# Reading a nanobody interface on acylphosphatase

The starting design is a 121-residue nanobody modelled with its three binding loops (CDR1, CDR2 and CDR3) and part of its framework against a Bacteroidota acylphosphatase. All structures and outcomes here are model predictions, untested by experiment.

Target sequence: MKAVKISVRGKVQGVFFRASAKHQAKSLSLVGWCRNEADGSVLINIEGKEQDVNDFIDWCSLGPELSKVEEVMVELIPVTQGFEDFEIRR

Starting design: QVQLVETGGGSVQAGDSLTLSCAASERINSNFLLGWYRQVPGKEREPVAALDGLDGSTNYADSVEGRFTISRDNAKNTMYLRMSSLKPEDTAVYYCAAGELVGPIRYITYWGQGTQVTVSS

The two are predicted to dock like this:
Amino acid sequence: MKAVKISVRGKVQGVFFRASAKHQAKSLSLVGWCRNEADGSVLINIEGKEQDVNDFIDWCSLGPELSKVEEVMVELIPVTQGFEDFEIRR
Amino acid sequence: QVQLVETGGGSVQAGDSLTLSCAASERINSNFLLGWYRQVPGKEREPVAALDGLDGSTNYADSVEGRFTISRDNAKNTMYLRMSSLKPEDTAVYYCAAGELVGPIRYITYWGQGTQVTVSS
């Protein structure tokens, strides 16, 4: 089990990044949340099997079709086991 | 390979409703993130609505929330965008899209050729 906080920068808001992230996370059986940040980045908290978390991080560098990802910053965080699903937060 | 064809565009008056259709050449399953996008000449293409093939959830651009509804009919392999309370600002070419997950991290996005919606005041 691995948990990370991810900050994604670039042209990443208004391009369905959060909707795409939710689809990707659920397809990988990952739990957590994502939200748009006031500074234009997307913040993501995810938790699950280590390989699936790593695959999700790799996807963040690609992003959805209309995005332009410029930076992905990853911080390891403690596993909580406190999530049942992956949610988009406002 | 998925081919997408939009229909249902046209010219309407402000306040009218219009429903766009997007027929897919092949079966759309849970691996797809479905969507509608629009483009005003001289501007970048922007997202309008998304429908997650895995759980059926929907997301909308703020500018259309409460007025537009994305849906699908799996038997007809077609998705729809029902647009109500149309405004001149909704004038654009509308594209349907299907993002297929083809590996652990890779999406391939298929685009329709677009249908014009014109809303006169």
């Amino acid at each position: 089990m691995k948990a990370v906080k991810i900050s994604v920068r670039g042209k990443v808001q208004g391009v369905f990044f959060r909707a795409s992230a939710k689809h990707q996370a659920k397809s990988l059986s990952l739990v957590g949340w994502c939200r748009n940040e006031a500074d234009g980045s997307v913040l993501i908290n995810i938790e699950g099997k280590e390989q699936d978390v790593n695959d999700f991080i790799d996807w963040c560098s690609l992003g959805p079709e209309l995005s332009k990802v410029e930076e992905v910053m990853v911080e390891l965080i403690p596993v909580t086991q406190g999530f049942e699903d992956f949610e988009i937060r406002r | 390979q998925v081919q997408l064809v939009e229909t249902g565009g046209g010219s309407v008056q402000a306040g009218d409703s219009l429903t766009l259709s997007c027929a897919a050449s092949e079966r759309i399953n849970s691996n797809f993130l479905l969507g509608w996008y629009r483009q005003v000449p001289g501007k970048e293409r922007e997202p309008v609505a998304a429908l997650d093939g895995l759980d059926g959830s929907t997301n909308y651009a703020d500018s259309v929330e409460g007025r537009f509804t994305i849906s699908r009919d799996n038997a007809k392999n077609t998705m729809y965008l029902r647009m109500s309370s149309l405004k001149p600002e909704d004038t654009a070419v509308y594209y349907c899209a299907a993002g297929e997950l083809v590996g652990p991290i890779r999406y391939i996005t298929y685009w329709g050729q677009g249908t014009q919606v014109t809303v006169s005041s």

Numbering is sequential along each chain, not by an antibody scheme. CDR1 and CDR2 lie along the target helix bearing Ala19, Lys22, His23 and Lys26. CDR3 reaches a second helix at target Asp55, Asp58 and Trp59, while the framework covers target loop residues including Phe16 and Glu65.

Substitutions are always in the binder. Each variant is built from, and compared with, the best design so far, called the reference.

## CDR1 and CDR3 around target His23

Does Asp52→Ala + Tyr107→Ile give better predicted affinity than the starting design has?

Result: No, about equal affinity, and the reference stays. Both original residues touch target His23. Ala52 in CDR2 has no steady partner, while Ile107 in CDR3 meets target Ser61 and Val72. The pose differs, so the tie says little about the original contacts.

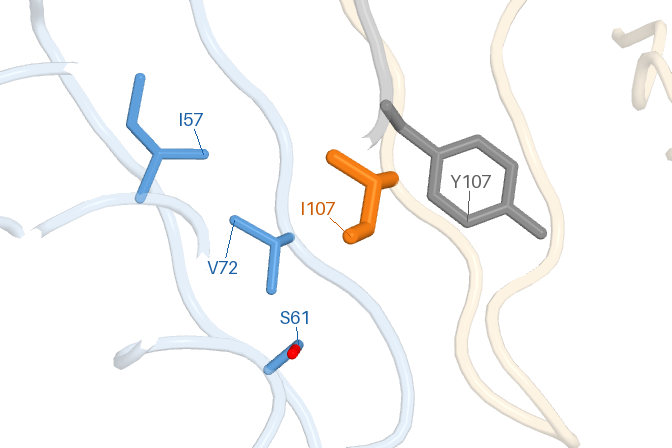
Tyr107→Ile near target Ile57, Ser61 and Val72, with the old binder overlaid on the new pose (old side chain gray, new orange, target residues blue). Each close-up shows one of several predicted models, with close polar atoms joined by dashes; the text follows the consensus of the predictions, so the two can differ.

Would you expect Leu33→Phe + Tyr107→Arg to loosen the binder's hold?

Result: No, the predicted hold tightens, and this becomes the reference. Phe33 in CDR1 keeps leucine's contacts with target Ser20 and His23 and adds Ala19. Arg107 loses tyrosine's hydrogen bond to His23 and only grazes the helix. The ring may cover more surface, but the gain belongs to the pair.

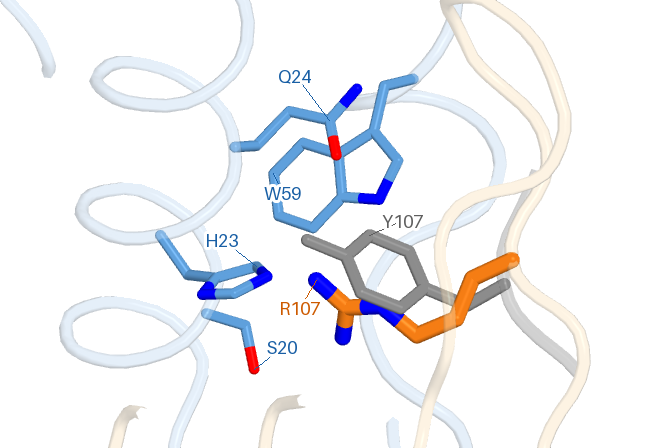
Tyr107→Arg beside target Ser20, His23, Gln24 and Trp59.

What does Phe33→Trp + Ile105→Tyr + Arg107→His do to binding?

Result: It greatly weakens predicted binding. Trp33 adds target Phe16 and His107 meets target Trp59, but Tyr105 in CDR3 loses target Asp55, keeping only Asp58. New ring contacts evidently do not guarantee a better fit.

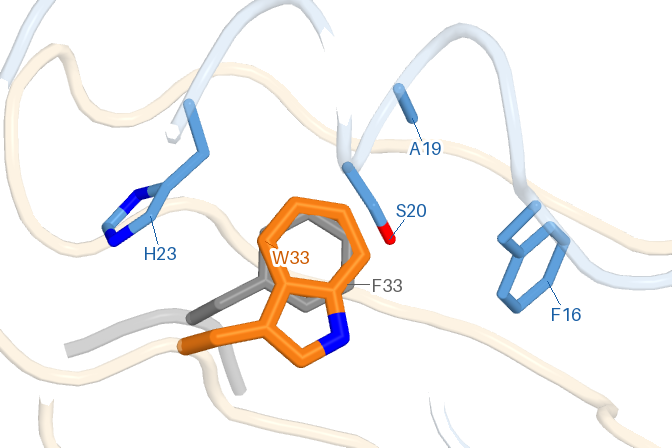
Phe33→Trp beside target Phe16, Ala19, Ser20 and His23.

Would dropping Phe33→Ile + Leu101→Ile from the panel mean missing a better binder?

Result: No, predicted binding declines. Ile33 loses target Ala19, plausibly for lack of reach, while position 101 in CDR3 makes only glancing contacts before and after. Binder Arg107 gains contacts around target Gly63, but Ile105 loses target Asp55.

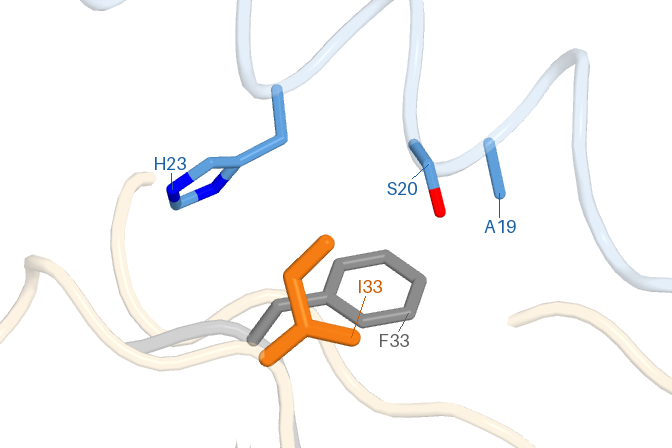
Phe33→Ile beside target Ala19, Ser20 and His23.

Does Phe33→Ile + Asp52→Arg + Arg107→Tyr improve on the reference's affinity?

Result: No, predicted affinity is far poorer, and the binder cannot be placed reliably. In the reference, Asp52 hydrogen-bonds to target His23. Arginine would bring positive charge near target Lys22 and Lys26, one possible cause among three changes.

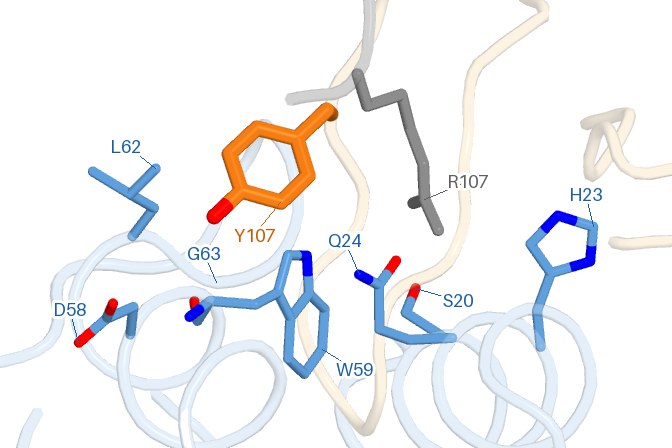
Arg107→Tyr overlaid on the reference pose, near target His23, Gln24, Trp59 and Leu62.

Would you expect Phe32→Tyr + Phe33→Leu + Pro104→Ile to loosen the hold?

Result: Yes, the predicted hold loosens greatly. Position 32 in CDR1 still just brushes target His23, and Leu33 gives up Ala19. Ile104 loses proline's backbone hydrogen bond to target Gln24 and its contact with target Asp55. Proline restricts the backbone, so it may help shape CDR3.

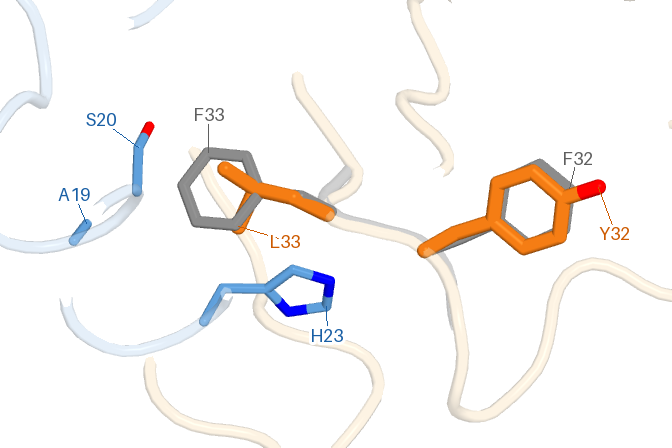
Phe33→Leu and Phe32→Tyr beside target Ala19, Ser20 and His23.

## CDR2 and its neighbours along the target helices

What does Asn59→His do to binding?

Result: Nothing notable; predicted binding holds steady, and Asn59 stays. Either side chain at this CDR2 position rests against target Phe16 and Ala19, suggesting room for a ring but no reward for it.

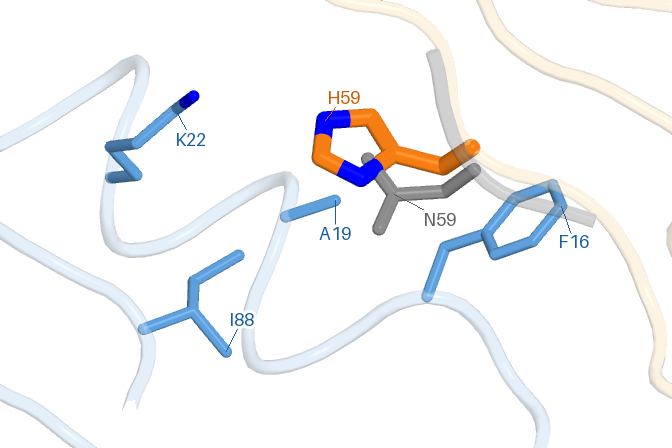
Asn59→His beside target Phe16, Ala19, Lys22 and Ile88.

Would setting aside Asp52→Met + Leu54→Ile mean missing a better binder?

Result: No, predicted binding declines sharply. Met52 touches target Ala19 and His23 but lacks aspartate's hydrogen bond, while Ile54 keeps His23 and Lys26 and adds Ser27. Nearby, binder Phe33 loses His23 and Ser57 loses its hydrogen bond to Lys22, so the pair may disturb its neighbours' fit.

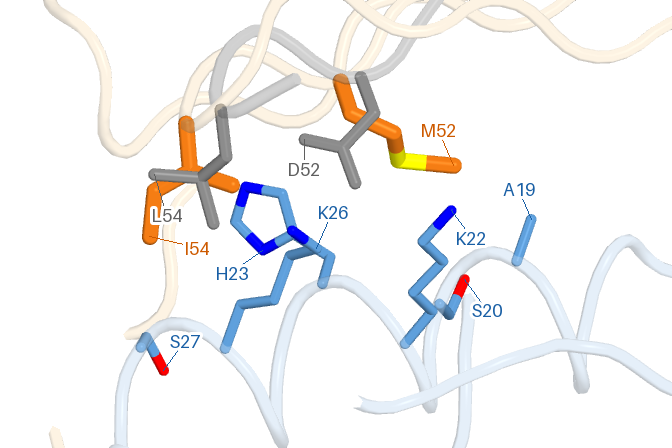
Asp52→Met and Leu54→Ile beside target Ala19, Lys22, His23, Lys26 and Ser27.

Does Ser57→Asn + Ile105→Val give better affinity?

Result: No, predicted affinity is far poorer, with no dependable binding orientation. In the reference, Ser57 hydrogen-bonds to target Lys22 and Ile105 lies against target Asp55 and Asp58. Both changes look mild, and their effects cannot be separated.

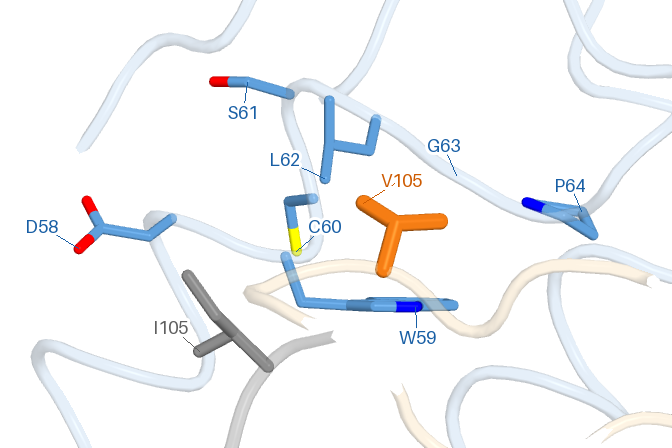
Ile105→Val overlaid on the reference pose, near target Asp58, Trp59 and Leu62.

Would you expect Arg107→Tyr alone to loosen the hold?

Result: Yes, the predicted hold loosens greatly, and the placement becomes uncertain. Arg107 only skims target Ser20, His23 and Gln24, so its contacts do not explain this. The variant is also the starting design with just Leu33→Phe, showing that Phe33 alone does not deliver the earlier gain.

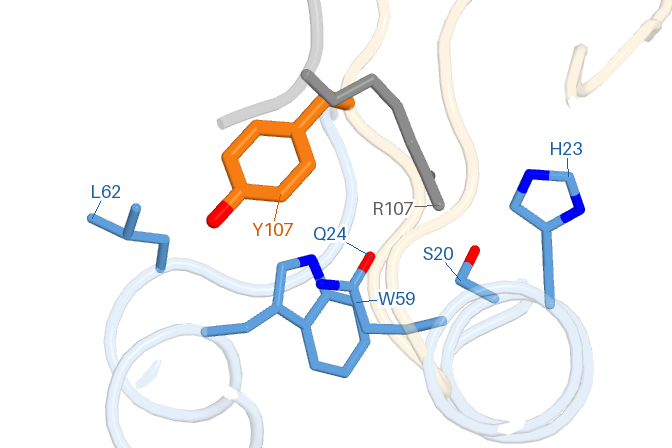
Arg107→Tyr overlaid on the reference pose, near target Ser20, His23, Gln24 and Trp59.

What does Phe32→Asn + Leu54→Tyr + Ser57→Phe do to binding?

Result: It greatly weakens predicted binding, leaving no trustworthy pose. Phe32 had little contact to lose. However, Phe57 lacks the hydroxyl that bonds to target Lys22, and Tyr54 may be too bulky for leucine's place against His23 and Lys26.

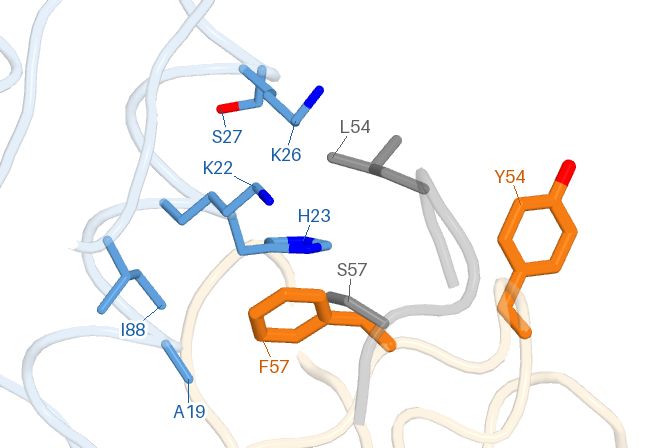
Ser57→Phe and Leu54→Tyr near target Ala19, Lys22, His23 and Lys26.

Would leaving out Phe33→Ile + Ser57→Thr mean missing a better binder?

Result: No, predicted binding declines. Ile33 again loses target Ala19. Thr57 retains a hydroxyl yet no longer hydrogen-bonds to target Lys22, perhaps because its extra methyl changes how that hydroxyl points.

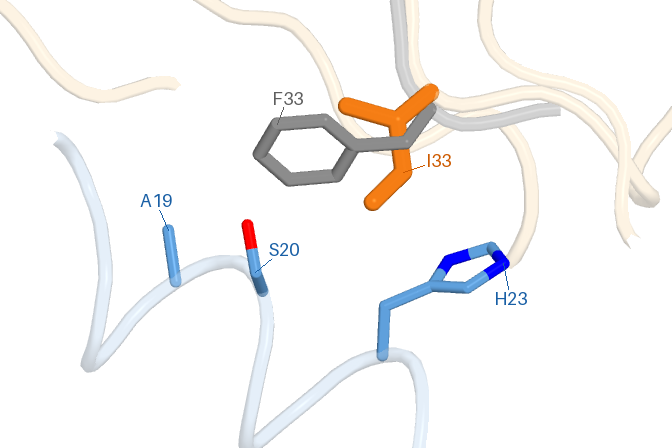
Phe33→Ile beside target Ala19, Ser20 and His23.

Does Phe32→Thr + Leu54→Tyr + Asp55→Leu give better affinity?

Result: No, predicted affinity is far poorer, and no convincing pose emerges. Binder Asp55 forms salt bridges with target Lys22 and Lys26, which leucine cannot do. That loss is a likely contributor, though the other two changes may share the cost.

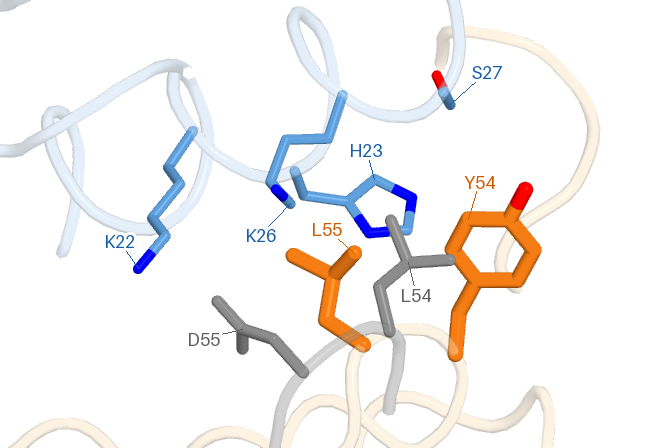
Asp55→Leu and Leu54→Tyr near target Lys22, His23, Lys26 and Ser27.

Would you expect Ser30→Asp + Asn59→Ile + Pro104→Leu to loosen the hold?

Result: Yes, the predicted hold loosens. Asp30 in CDR1 loses a marginal contact with target His23, and Ile59 keeps Phe16 and Ala19. The clearest loss is at Leu104, which forfeits the backbone hydrogen bond to target Gln24 and only brushes target Asp55.

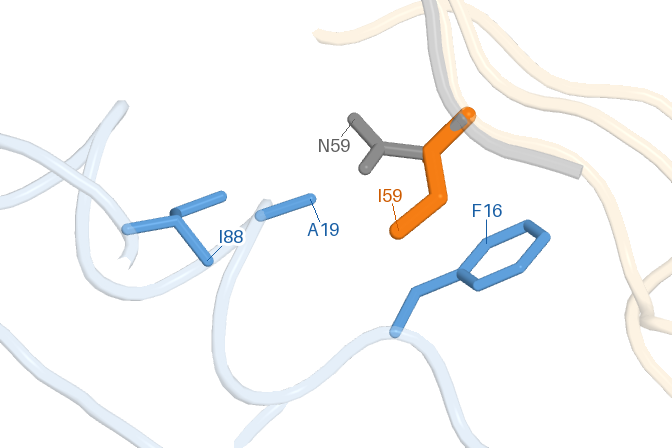
Asn59→Ile beside target Phe16, Ala19 and Ile88.

## CDR2 and CDR3 across the helices and adjoining loops

What does Ala50→Ile + Ile105→Gly + Arg107→Tyr do to binding?

Result: It greatly weakens predicted binding. Ile50 in CDR2 touches target Phe16, as alanine does. Gly105 has no side chain to set against target Asp55 and Asp58, and Tyr107 contacts the target only faintly. Tyr107 alone is already costly in this reference, so the other effects are unclear.

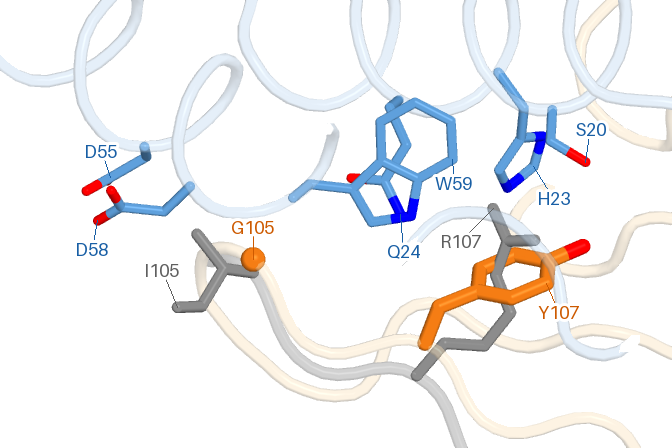
Ile105→Gly and Arg107→Tyr near target His23, Gln24, Asp55, Asp58 and Trp59.

Would dropping Asp52→Leu + Gly99→Arg + Arg107→Tyr mean missing a better binder?

Result: Yes, keep it; predicted binding is far better, and it becomes the reference. Leu52 trades the hydrogen bond to target His23 for nonpolar contact with Lys22 and His23. Arg99 in CDR3 reaches target Pro64, where glycine had no steady contact. Tyr107 now hydrogen-bonds to His23 and Gln24, and binder Phe33 and Tyr37 gain target Phe16. Since Tyr107 alone was harmful, Leu52, Arg99 or both apparently create a setting that accommodates it.

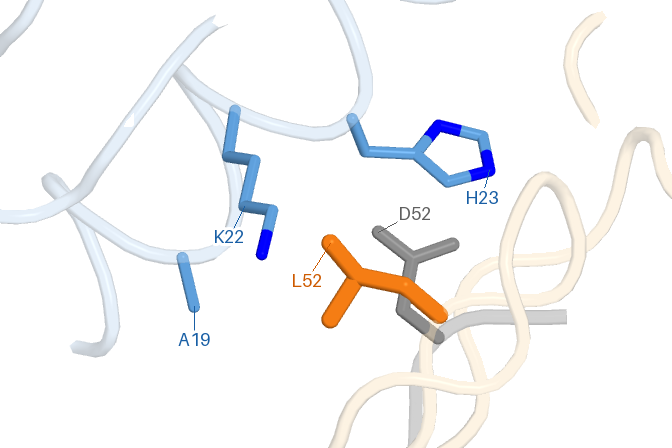
Asp52→Leu beside target Ala19, Lys22 and His23.

Does Leu52→Arg + Leu101→Ile give better affinity than this reference has?

Result: No, predicted affinity is far poorer, and the pose is unresolved. Leu101 only grazes target Gln24 and Ser27, whereas Leu52 sits against Lys22 and His23. Charge repulsion from the lysine would fit both Arg52 variants, although neither isolates it.

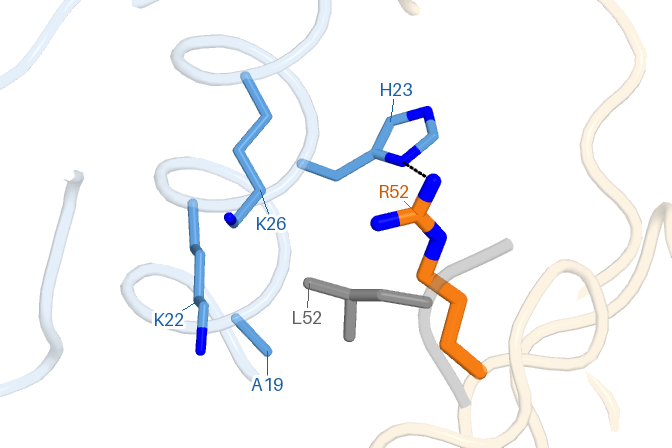
Leu52→Arg near target Ala19, Lys22, His23 and Lys26.

Would you expect Asn59→Gln to loosen the hold?

Result: No, the predicted hold is about unchanged, and Asn59 stays. The longer amide keeps target Ala19 and reaches Ile88 without evident benefit, again suggesting a tolerant position.

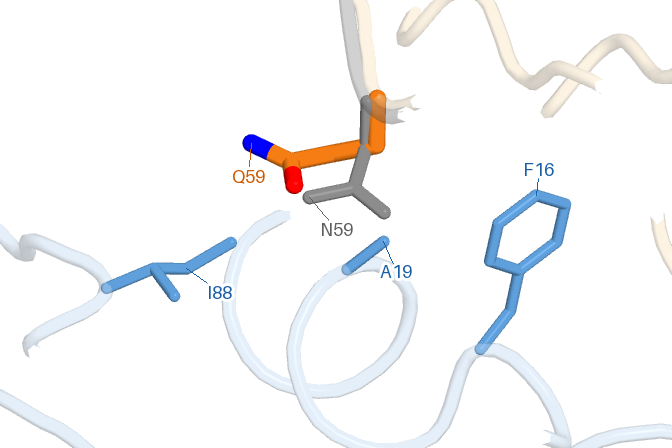
Asn59→Gln beside target Phe16, Ala19 and Ile88.

What does Ile105→Thr do to binding?

Result: It strengthens predicted binding, and this becomes the reference. Thr105 keeps target Asp55 and Asp58 but releases Trp59 and Leu62. A small polar side chain may suit those acidic neighbours better and let CDR3 resettle. Binder Arg99 gains a hydrogen bond to target Ser20, Leu101 meets His23 and Pro104 meets target Asp55, while Tyr107 loses its bonds to His23 and Gln24.

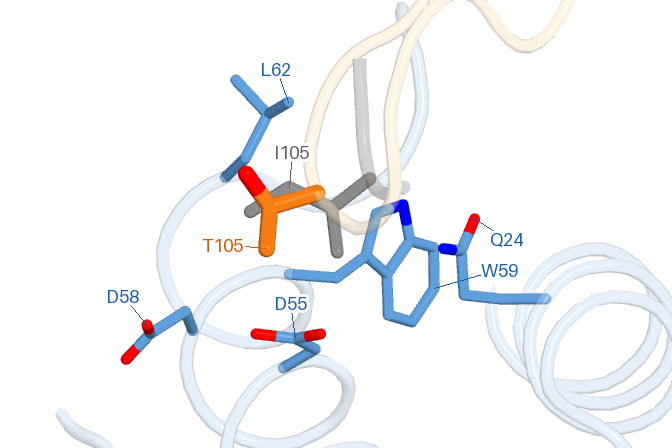
Ile105→Thr beside target Gln24, Asp55, Asp58, Trp59 and Leu62.

## The interface as a whole

The best design carries Leu33→Phe + Asp52→Leu + Gly99→Arg + Ile105→Thr, with position 107 back at its original tyrosine. It is predicted to bind far better than the start, through a confidently modelled interface.

Final design: QVQLVETGGGSVQAGDSLTLSCAASERINSNFFLGWYRQVPGKEREPVAALLGLDGSTNYADSVEGRFTISRDNAKNTMYLRMSSLKPEDTAVYYCAARELVGPTRYITYWGQGTQVTVSS

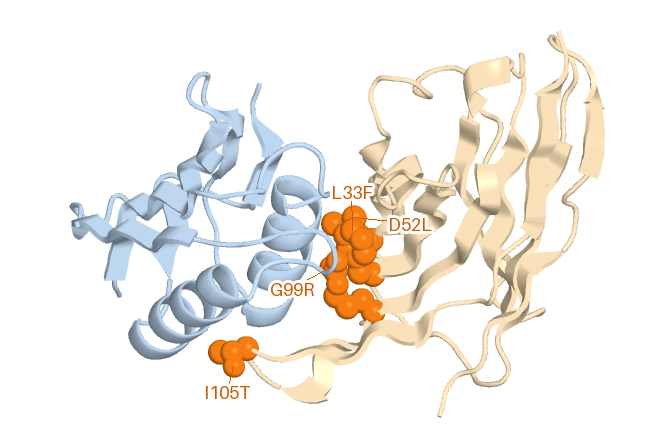
The final complex, with the target pale blue, the binder pale orange and side chains that differ from the start as orange spheres.

Along the target's His23 helix, the predictions favor nonpolar cover with well-placed polar partners. Binder Phe33 spans target Phe16, Ala19, Ser20 and His23, with Leu52 and Leu54 also against His23. Binder Asp55 pairs with target Lys22 and Lys26, and Ser57 hydrogen-bonds to Lys22. The framework contributes Tyr37 and Pro47 against target Phe16, and Glu44 opposite target Lys11.

In CDR3, they favor Pro104 at target Gln24 and small, polar Thr105 beside target Asp55 and Asp58. Arg99 bonds to target Ser20 and forms a salt bridge with Glu65. Tyr107 lies across target Trp59 and Leu62 through Glu65, hydrogen-bonding to the loop backbone, but its value depends on the surrounding residues.

The predictions disfavor arginine at binder position 52, tyrosine at 54, and replacing Phe33, Asp55, Ser57 or Pro104, though all of that evidence comes from combined substitutions. Position 59 accepts histidine or glutamine without gain. Above all, the modelled interface favors side chains that fit together over simply adding bulk or contacts.